Antibody Fv designs against an XRE-family transcriptional regulator

The target is a Mesorhizobium sp. RMAD-H1 transcriptional regulator with an XRE-family helix-turn-helix domain, possibly only part of the full protein. All structures and binding effects here are computed, not measured.

Target: MLPFASNLRRRAEELGIPNAEVARRVGLSERRYANYVSGKREPDLATLVRIAEVLGTSPNSLLTDQARKEAQSIKALLQDRLRIAASLMDERSLEITVIQAEAIASVENWKSHPD

Starting Fv: VH: EVQLQQSGPELVQPGASVKISCKTSGYDFLQPNVHWVKQSHGKSLEWIGGIEPKFDYTSYKQSFKDKATLTVDKSSSTAYMELNSLTSEDSAVYYCATDSFDYWGQGTLVTVSA VL: DILLTQSPAILSVSPGERVSFSCRASQSVGDDLHWFQQRINGSPRLLIEYISELESGIPSRFSGSGSGTDFTLTINSVESEDIADYYCQQDYQSPQTFGSGTKLEIK

Backbone model:
């Protein structure tokens, strides 16, 4: 999996953490972790989750280029702002927000298929 | 194709120092981690230590901490091992290898003469 | 340090015979046991990782087995190109260590 190995290398560089230290924190031998970093082998799902936790990121971010490719899109930025705003809302406010968002989404779908 | 090219043989006197080079090529990403291994004549392989070039992170087998010093020149993708205070017991072939030991240099013979 | 003891020190066999190399660890190494081949005047060559995982380009006549402290490398049908020294290695615990080695000879 080419994105995974590349994303591991990039994330360690961003954090300034040696691969030996990442391996230690995850509970892997240096060789086993090095095989993931080189792309020679892939971890199981439980190990992937643990690696993501140690690197302060998500499995999705490690497995895909999507988050990086979309980092600058206006739509992606707005989706992030909405997510953050929702996390600050109480349940009642969030329900109102969802009702409005779904109503808007229904109208946009109607515009795409006018009959 | 990954290649590790080591410097040539060394004939040295007791008490001297020697510096062995290991140039890596064929990677499409940053310089790989390098490990060093000693093989005395007719004997098994002995791990000396390793270096992560990007972070200047080194590790050593305890018996080699005062004998070997691992460094790297990142601009030339060349790792080095310096052996100090040489004795006849240091006469050996020294190898560099990558992380999982799937690629090895050709070996550097060090002979410490009496 | 984990001691890896290989036996016998020398194996002498005829071409086509099945041969097994023994590696015994002084304590459990889990599955962090690997095998190397070294031909005369050559560098070590990784054959098998993690007890039984055959490296790319290694002939299928090579196989590995074992667990805990007792491990075996097997060549189903020895060929003349297999004349070499064979080493096991552990990296379960630092410092990583290599076995004493077994020399394979052809009668």
């Amino acid at each position: 999996m080419l994105p995974f190995a590349s994303n591991l290398r990039r994330r360690a560089e961003e954090l300034g953490i040696p691969n030996a230290e990442v391996a230690r924190r995850v509970g892997l031998s240096e060789r086993r972790y090095a095989n993931y970093v080189s792309g020679k082998r892939e971890p199981d799902l439980a190990t992937l989750v643990r690696i993501a936790e140690v690197l302060g990121t998500s499995p999705n971010s490690l497995l895909t280029d999507q988050a990086r490719k979309e980092a600058q899109s206006i739509k992606a930025l707005l989706q992030d702002r909405l997510r953050i705003a929702a996390s600050l809302m109480d349940e009642r406010s969030l329900e109102i927000t969802v009702i409005q968002a779904e109503a808007i989404a229904s109208v946009e779908n109607w515009k795409s298929h006018p009959d | 194709e990954v290649q590790l090219q080591q410097s040539g043989p060394e004939l040295v006197q007791p008490g001297a120092s020697v510096k062995i080079s290991c140039k890596t090529s064929g990677y499409d990403f940053l310089q790989p981690n390098v490990h060093w291994v000693k093989q005395s004549h007719g004997k098994s392989l002995e791990w000396i230590g390793g270096i992560e070039p990007k972070f200047d992170y080194t590790s050593y087998k305890q018996s080699f901490k005062d004998k070997a010093t691992l460094t790297v020149d990142k601009s030339s993708s060349t790792a080095y091992m310096e052996l100090n205070s040489l004795t006849s017991e240091d006469s050996a072939v020294y190898y560099c290898a990558t992380d999982s030991f799937d690629y090895w240099g050709q070996g550097t013979l060090v002979t410490v003469s009496a | 340090d984990i001691l890896l003891t290989q036996s016998p020190a020398i194996l002498s066999v005829s071409p086509g015979e099945r041969v097994s190399f023994s590696c015994r660890a002084s304590q459990s190494v889990g599955d962090d046991l690997h095998w190397f081949q070294q031909r005369i005047n050559g560098s070590p060559r990784l054959l098998i990782e993690y007890i039984s995982e055959l490296e790319s380009g290694i002939p299928s006549r090579f196989s590995g087995s074992g667990s805990g402290t007792d491990f075996t490398l097997t060549i189903n049908s020895v060929e003349s190109e297999d004349i070499a020294d064979y080493y096991c290695q552990q990296d379960y615990q630092s410092p990583q260590t290599f076995g004493s080695g077994t020399k394979l000879e052809i009668k």

HC and LC mark the binder's heavy and light chains, each numbered sequentially; unprefixed residues are the target's. HC CDR-H2 lies over the stretch from Ala12 to Ala20, while CDR-H3 and acidic LC side chains face Arg31, Arg32, Lys40 and Arg41.

The first design combines HC Glu52Leu and LC Asp32Asn. HC Glu52 hydrogen-bonds to the Asn19 and Ala20 backbone, and LC Asp32 forms a salt bridge with Arg32. Against the start, predicted binding is far inferior. No reliable pose emerges; the lost hydrogen bonds, the lost charge or both may be responsible.

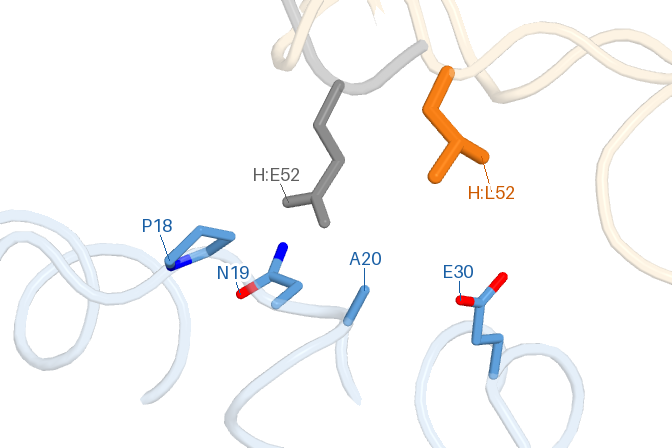
HC Glu52Leu near Pro18, Asn19 and Ala20, with the old side chain gray, the new one orange and target residues blue. Here and below, any dashes link polar atoms that lie close in one sampled model; only those that persist from model to model count as bonds in the text.

Next come HC Ser100Ala, where the backbone hydrogen-bonds to Arg31, and LC Asp32Pro, at the Arg32 salt bridge. Predicted binding worsens sharply, and placement is uncertain. Alanine can keep a backbone bond, so suspicion falls on proline, which removes a charge and constrains the loop.

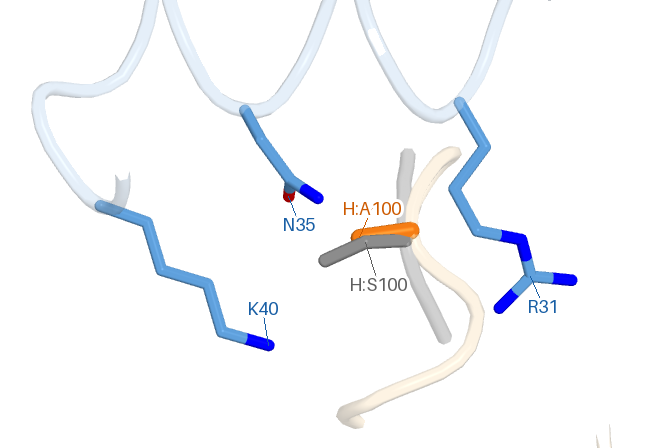
HC Ser100Ala with Arg31, Asn35 and Lys40.

HC Lys54Asp and LC Glu49Trp replace the partner of Glu13 and a framework residue that pairs with Arg31, Lys40 and Arg41. The variant is predicted to greatly underperform the start. It has no dependable pose. An acid facing Glu13 and a bulky neutral ring among positive charges could each be costly.

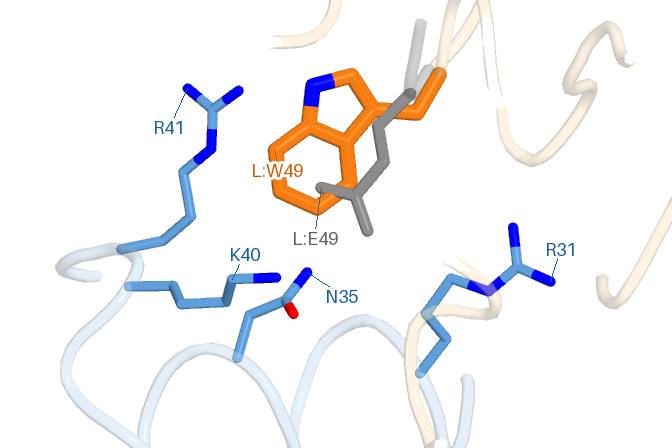
LC Glu49Trp with Arg31, Asn35, Lys40 and Arg41.

HC Phe55Trp enlarges a ring resting on Ala12 and Gly16 through Pro18, while LC Glu55Asn neutralizes a partner of Lys40 and Arg41. The binder is expected to bind less tightly. Tryptophan gains a hydrogen bond to the Ile17 backbone but leaves Ala12, and asparagine only hydrogen-bonds to Lys40. The lost salt bridges may outweigh the gains.

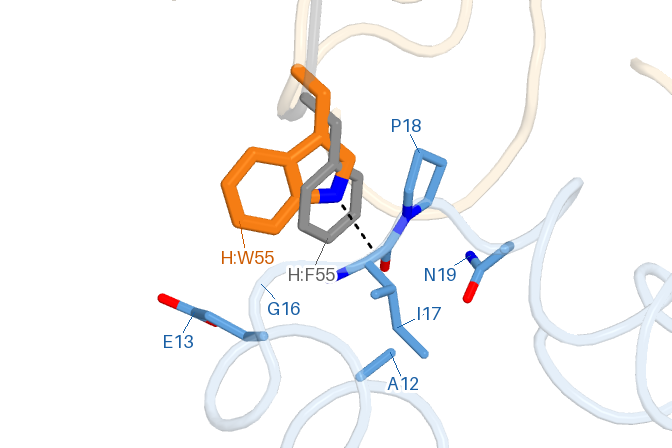
HC Phe55Trp beside Ala12, Gly16, Ile17 and Pro18.

LC His34Trp and LC Asp91Gln both alter residues lying against Arg31, the aspartate also forming a salt bridge. Computed binding is far inferior to the start's. The pose is unresolved, plausibly because the arginine's site becomes more crowded and less negative.

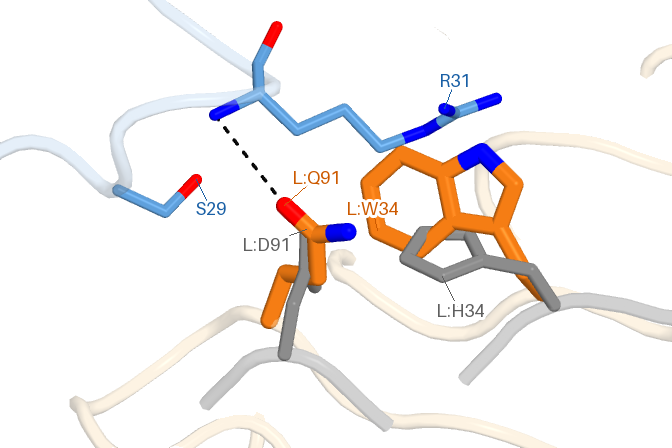
LC His34Trp and LC Asp91Gln near Ser29 and Arg31.

HC Glu52Phe replaces the backbone-binding glutamate, and HC Asp99Ile changes a residue touching Ala34. Predicted binding worsens. The pose shifts: HC Phe52 makes no stable contact, HC Ile99 touches Glu30 and Ala34, HC Phe55 slides from Gly16 and Ile17 toward Asn19, Ala20 and Glu30, and HC Lys54 loses Glu13. The glutamate may have held CDR-H2 in register.

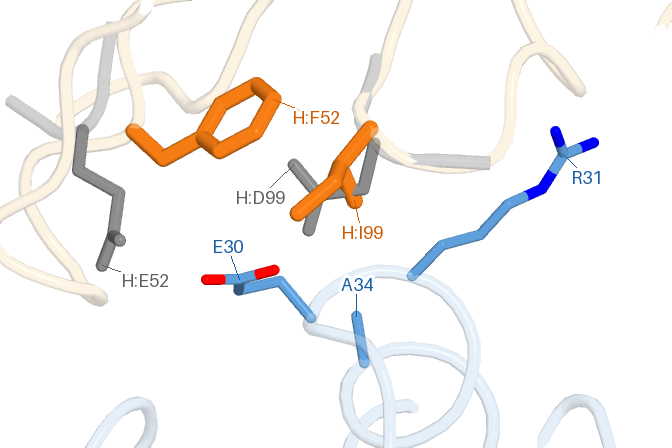
HC Glu52Phe and HC Asp99Ile near Glu30, Arg31 and Ala34, with the old binder overlaid on the new pose.

HC Asp102Tyr removes an acid paired with Lys40, and LC Glu49Gln neutralizes the one among Arg31, Lys40 and Arg41. In the prediction, this design badly underperforms the start and finds no trustworthy pose. Glutamine nearly preserves glutamate's shape, which points to charge, at either position or both.

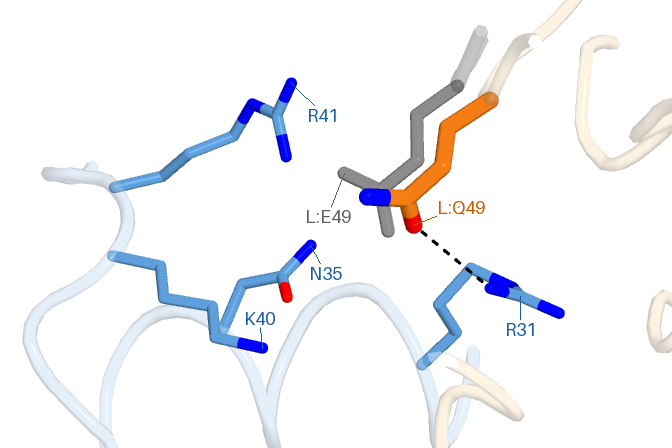
LC Glu49Gln among Arg31, Asn35, Lys40 and Arg41.

LC Glu49Gln returns with HC Glu52Met, altering the contacts with both the basic cluster and the Asn19 and Ala20 backbone. The Fv is expected to bind much less tightly. Its position is undetermined. Methionine offers length but is a poor hydrogen-bond acceptor, which likely compounds the lost salt bridges.

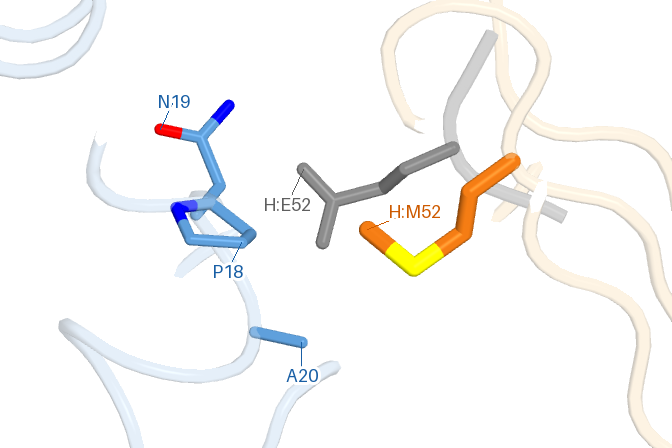
HC Glu52Met beside Pro18, Asn19 and Ala20.

HC Tyr57Val shrinks a ring lying on Pro18 and Ala20. LC Tyr50Phe removes the hydroxyl from one that touches Arg31, Arg32 and Arg41 and hydrogen-bonds to Asn35 and the Arg32 backbone. Predicted binding is indistinguishable from the start's. Valine only grazes Pro18, phenylalanine keeps just the Arg31 and Arg32 packing, and LC Asp32 loses its salt bridge. New contacts, HC Ser100 with Asn35 and HC Phe101 with Arg31, may compensate.

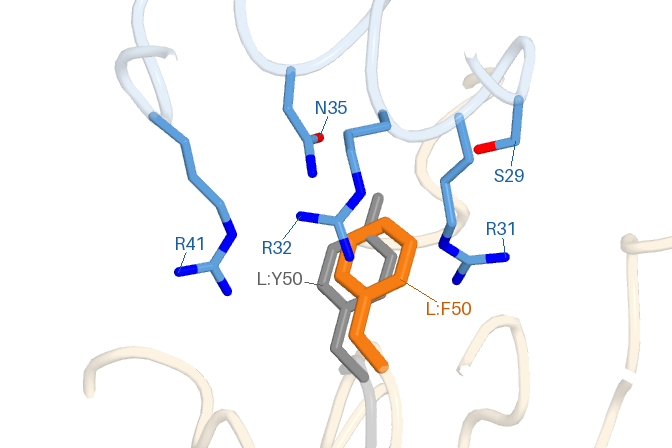
LC Tyr50Phe with Arg31, Arg32, Asn35 and Arg41.

HC Glu52Leu and HC Lys54Gly remove the side chains that hold the Asn19 and Ala20 backbone and Glu13. Modelled binding worsens greatly, with no credible pose. CDR-H2 is presumably left without polar anchors.

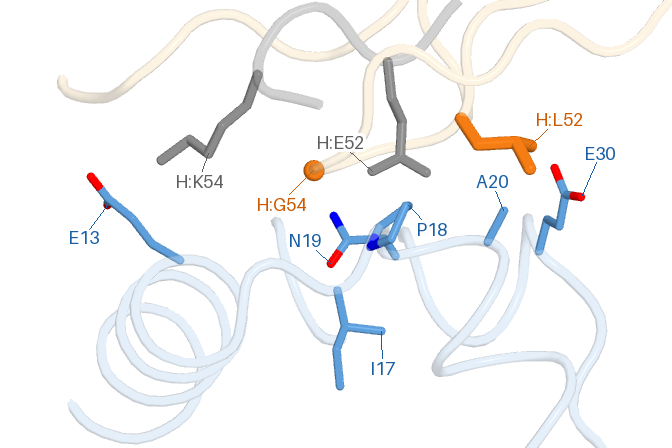
HC Glu52Leu and HC Lys54Gly near Glu13, Asn19 and Ala20, with the variant overlaid on the earlier pose.

HC Ser100Asp adds an acid where the backbone binds Arg31, and LC Asp32Glu lengthens the partner of Arg32. Predicted binding parallels the start. Both interactions persist, LC Glu32 also hydrogen-bonds to Ser29, and HC Phe101 leans on Arg31. Keeping the charge may explain why this LC 32 replacement is tolerated.

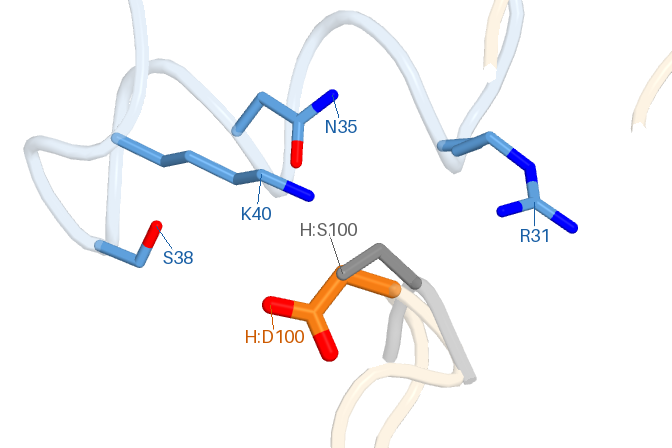
HC Ser100Asp with Arg31, Asn35, Ser38 and Lys40.

HC Glu52Asp shortens the acid reaching the Asn19 and Ala20 backbone, while LC Tyr50Trp enlarges the ring among the arginines. Binding is expected to be much weaker. No convincing pose appears. Aspartate may fall short of the backbone, though this pair alone cannot assign the loss.

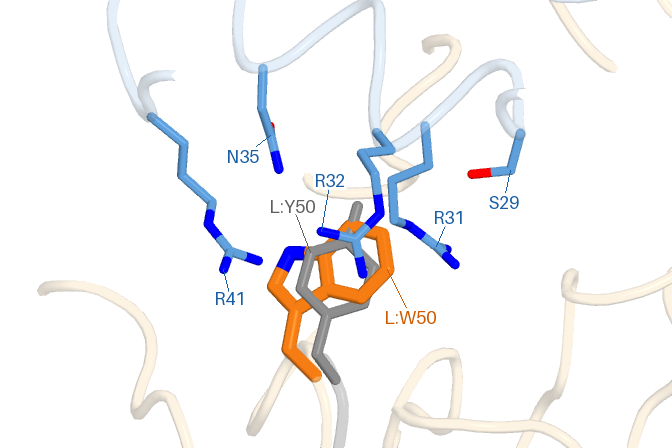
LC Tyr50Trp near Arg31, Arg32, Asn35 and Arg41.

HC Asp99Gly and HC Ser100Ala trim residues contacting Ala34 and Arg31, respectively. Computed binding is inferior to the start's. Alanine keeps the backbone bond and HC Phe101 meets Arg31, but glycine leaves Ala34 and only brushes Arg31. Lost negative charge or a looser loop could explain the decline.

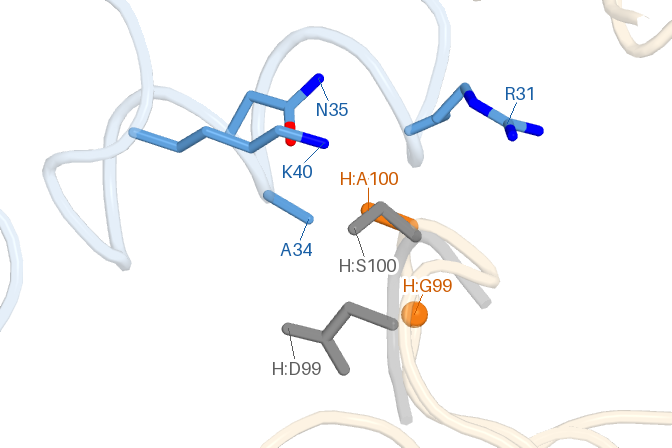
HC Asp99Gly and HC Ser100Ala near Arg31 and Ala34.

HC Phe29Tyr adds a hydroxyl to a ring resting on Arg9, and LC Tyr92Val changes a residue with no stable target contact. Predicted binding improves, and both replacements are carried forward in the best design so far. Neither new residue touches the target consistently here, so the contacts do not explain the gain.

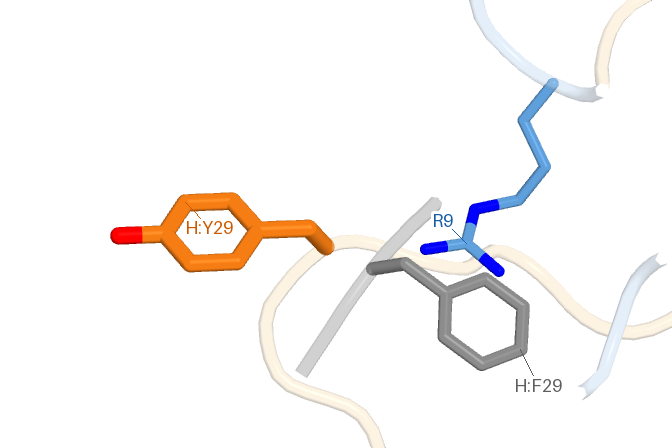
HC Phe29Tyr beside Arg9.

On that background, HC Asn33Thr changes a residue grazing Asn19, and HC Lys54Gly removes the Glu13 salt bridge. Predicted binding parallels the best design so far, and neither is kept. Both positions lose contact and HC Phe55 leaves Ala12 and Glu13, but HC Glu52 adds a hydrogen bond to Asn19. The lysine looks dispensable, implicating HC Glu52Leu in their earlier pairing.

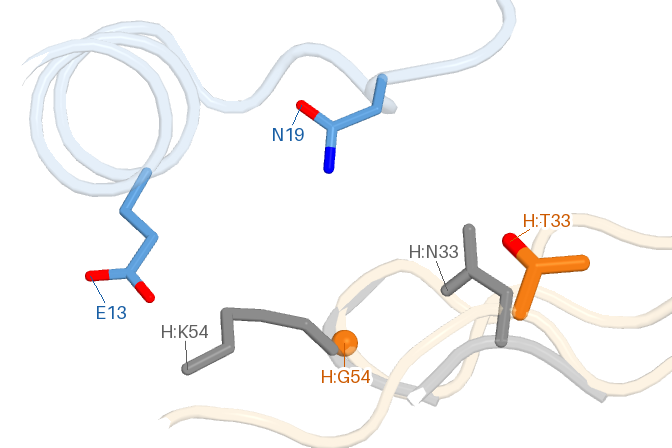
HC Asn33Thr and HC Lys54Gly with Glu13 and Asn19.

LC Glu49Pro and LC Glu55Leu remove acids paired with Lys40 and Arg41, the former also with Arg31. The binder is expected to bind far less tightly than the best design so far. Proline just skims Arg41 and leucine makes no lasting contact. HC Ser100 and LC Tyr50 lose Arg31, although HC Phe101 touches it. The basic cluster probably lacks enough countercharge.

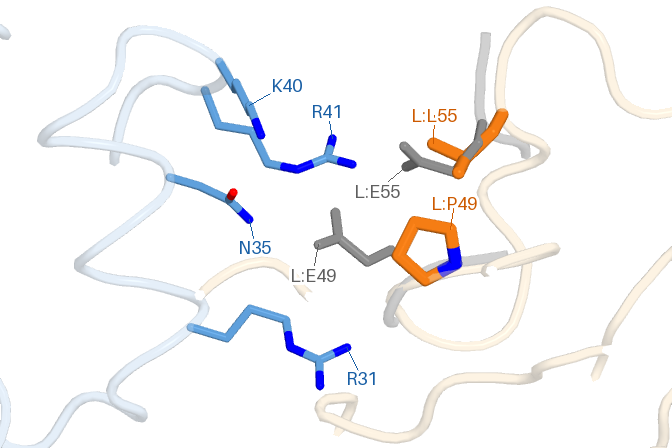
LC Glu49Pro and LC Glu55Leu facing Arg31, Lys40 and Arg41.

LC Tyr50Trp, at the ring among the arginines, now accompanies LC Gln89Glu, at a residue hydrogen-bonded to Arg31. Predicted binding is indistinguishable from the best design so far, which stays unchanged. Tryptophan keeps the packing and the Asn35 bond but loses the Arg32 backbone bond, while glutamate forms a salt bridge with Arg31. Since tryptophan fits here, HC Glu52Asp is the likelier cause of the earlier loss.

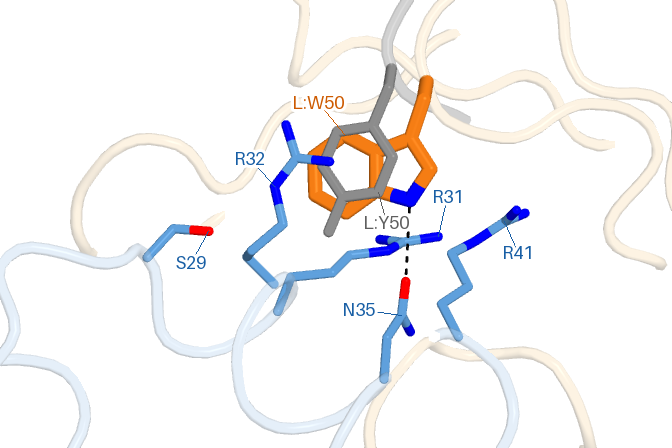
LC Tyr50Trp against Arg31, Arg32, Asn35 and Arg41.

HC Leu30Asn changes a residue with no consistent contact, and HC Phe101Glu replaces a ring that only brushes Arg31. Modelled binding improves on the best design so far, and both are kept. HC Glu101 forms a salt bridge with Arg31, HC Asn30 stays off the target, and HC Asp99 leaves Ala34. The salt bridge is a plausible cause, though the replacements are never tested separately.

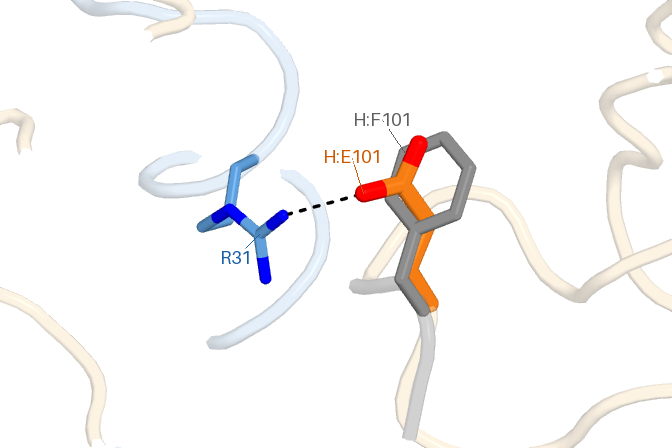
HC Phe101Glu beside Arg31.

The best design overall carries HC Phe29Tyr, HC Leu30Asn, HC Phe101Glu and LC Tyr92Val. It is predicted to bind far better than the start, with moderate confidence in its interface, where HC Tyr29 now rests on Arg9.

Final Fv: VH: EVQLQQSGPELVQPGASVKISCKTSGYDYNQPNVHWVKQSHGKSLEWIGGIEPKFDYTSYKQSFKDKATLTVDKSSSTAYMELNSLTSEDSAVYYCATDSEDYWGQGTLVTVSA VL: DILLTQSPAILSVSPGERVSFSCRASQSVGDDLHWFQQRINGSPRLLIEYISELESGIPSRFSGSGSGTDFTLTINSVESEDIADYYCQQDVQSPQTFGSGTKLEIK

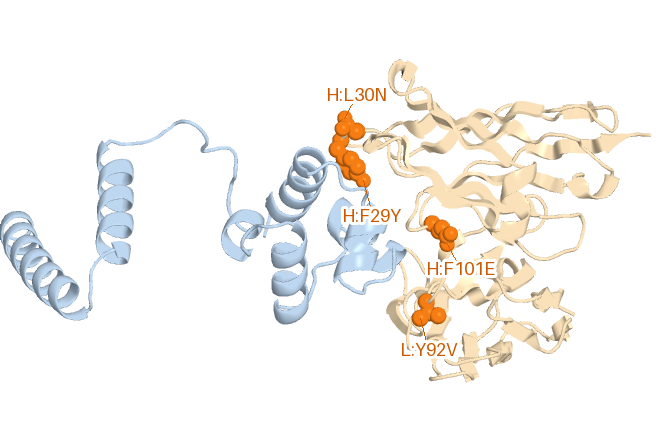
The final complex, with the target pale blue, the binder pale orange and side chains that differ from the start as orange spheres.

The predictions favor acids facing this target's basic patch: LC Glu49, LC Asp91 and HC Glu101 at Arg31, aspartate or glutamate at LC 32 for Arg32, and LC Glu49 and LC Glu55 at Lys40 and Arg41. An aromatic ring suits LC 50, and HC 100 binds through its backbone. On the other side, they favor glutamate at HC 52, apparently for both its reach and its hydrogen bonds to the Asn19 and Ala20 backbone, with HC Phe55 over Gly16 to Pro18. HC 54 and HC 57 appear more forgiving. Because every replacement comes paired, these preferences are inferences, but they argue against neutralizing the LC acids or HC Asp99, crowding Arg31, and making HC 52 shorter or hydrophobic.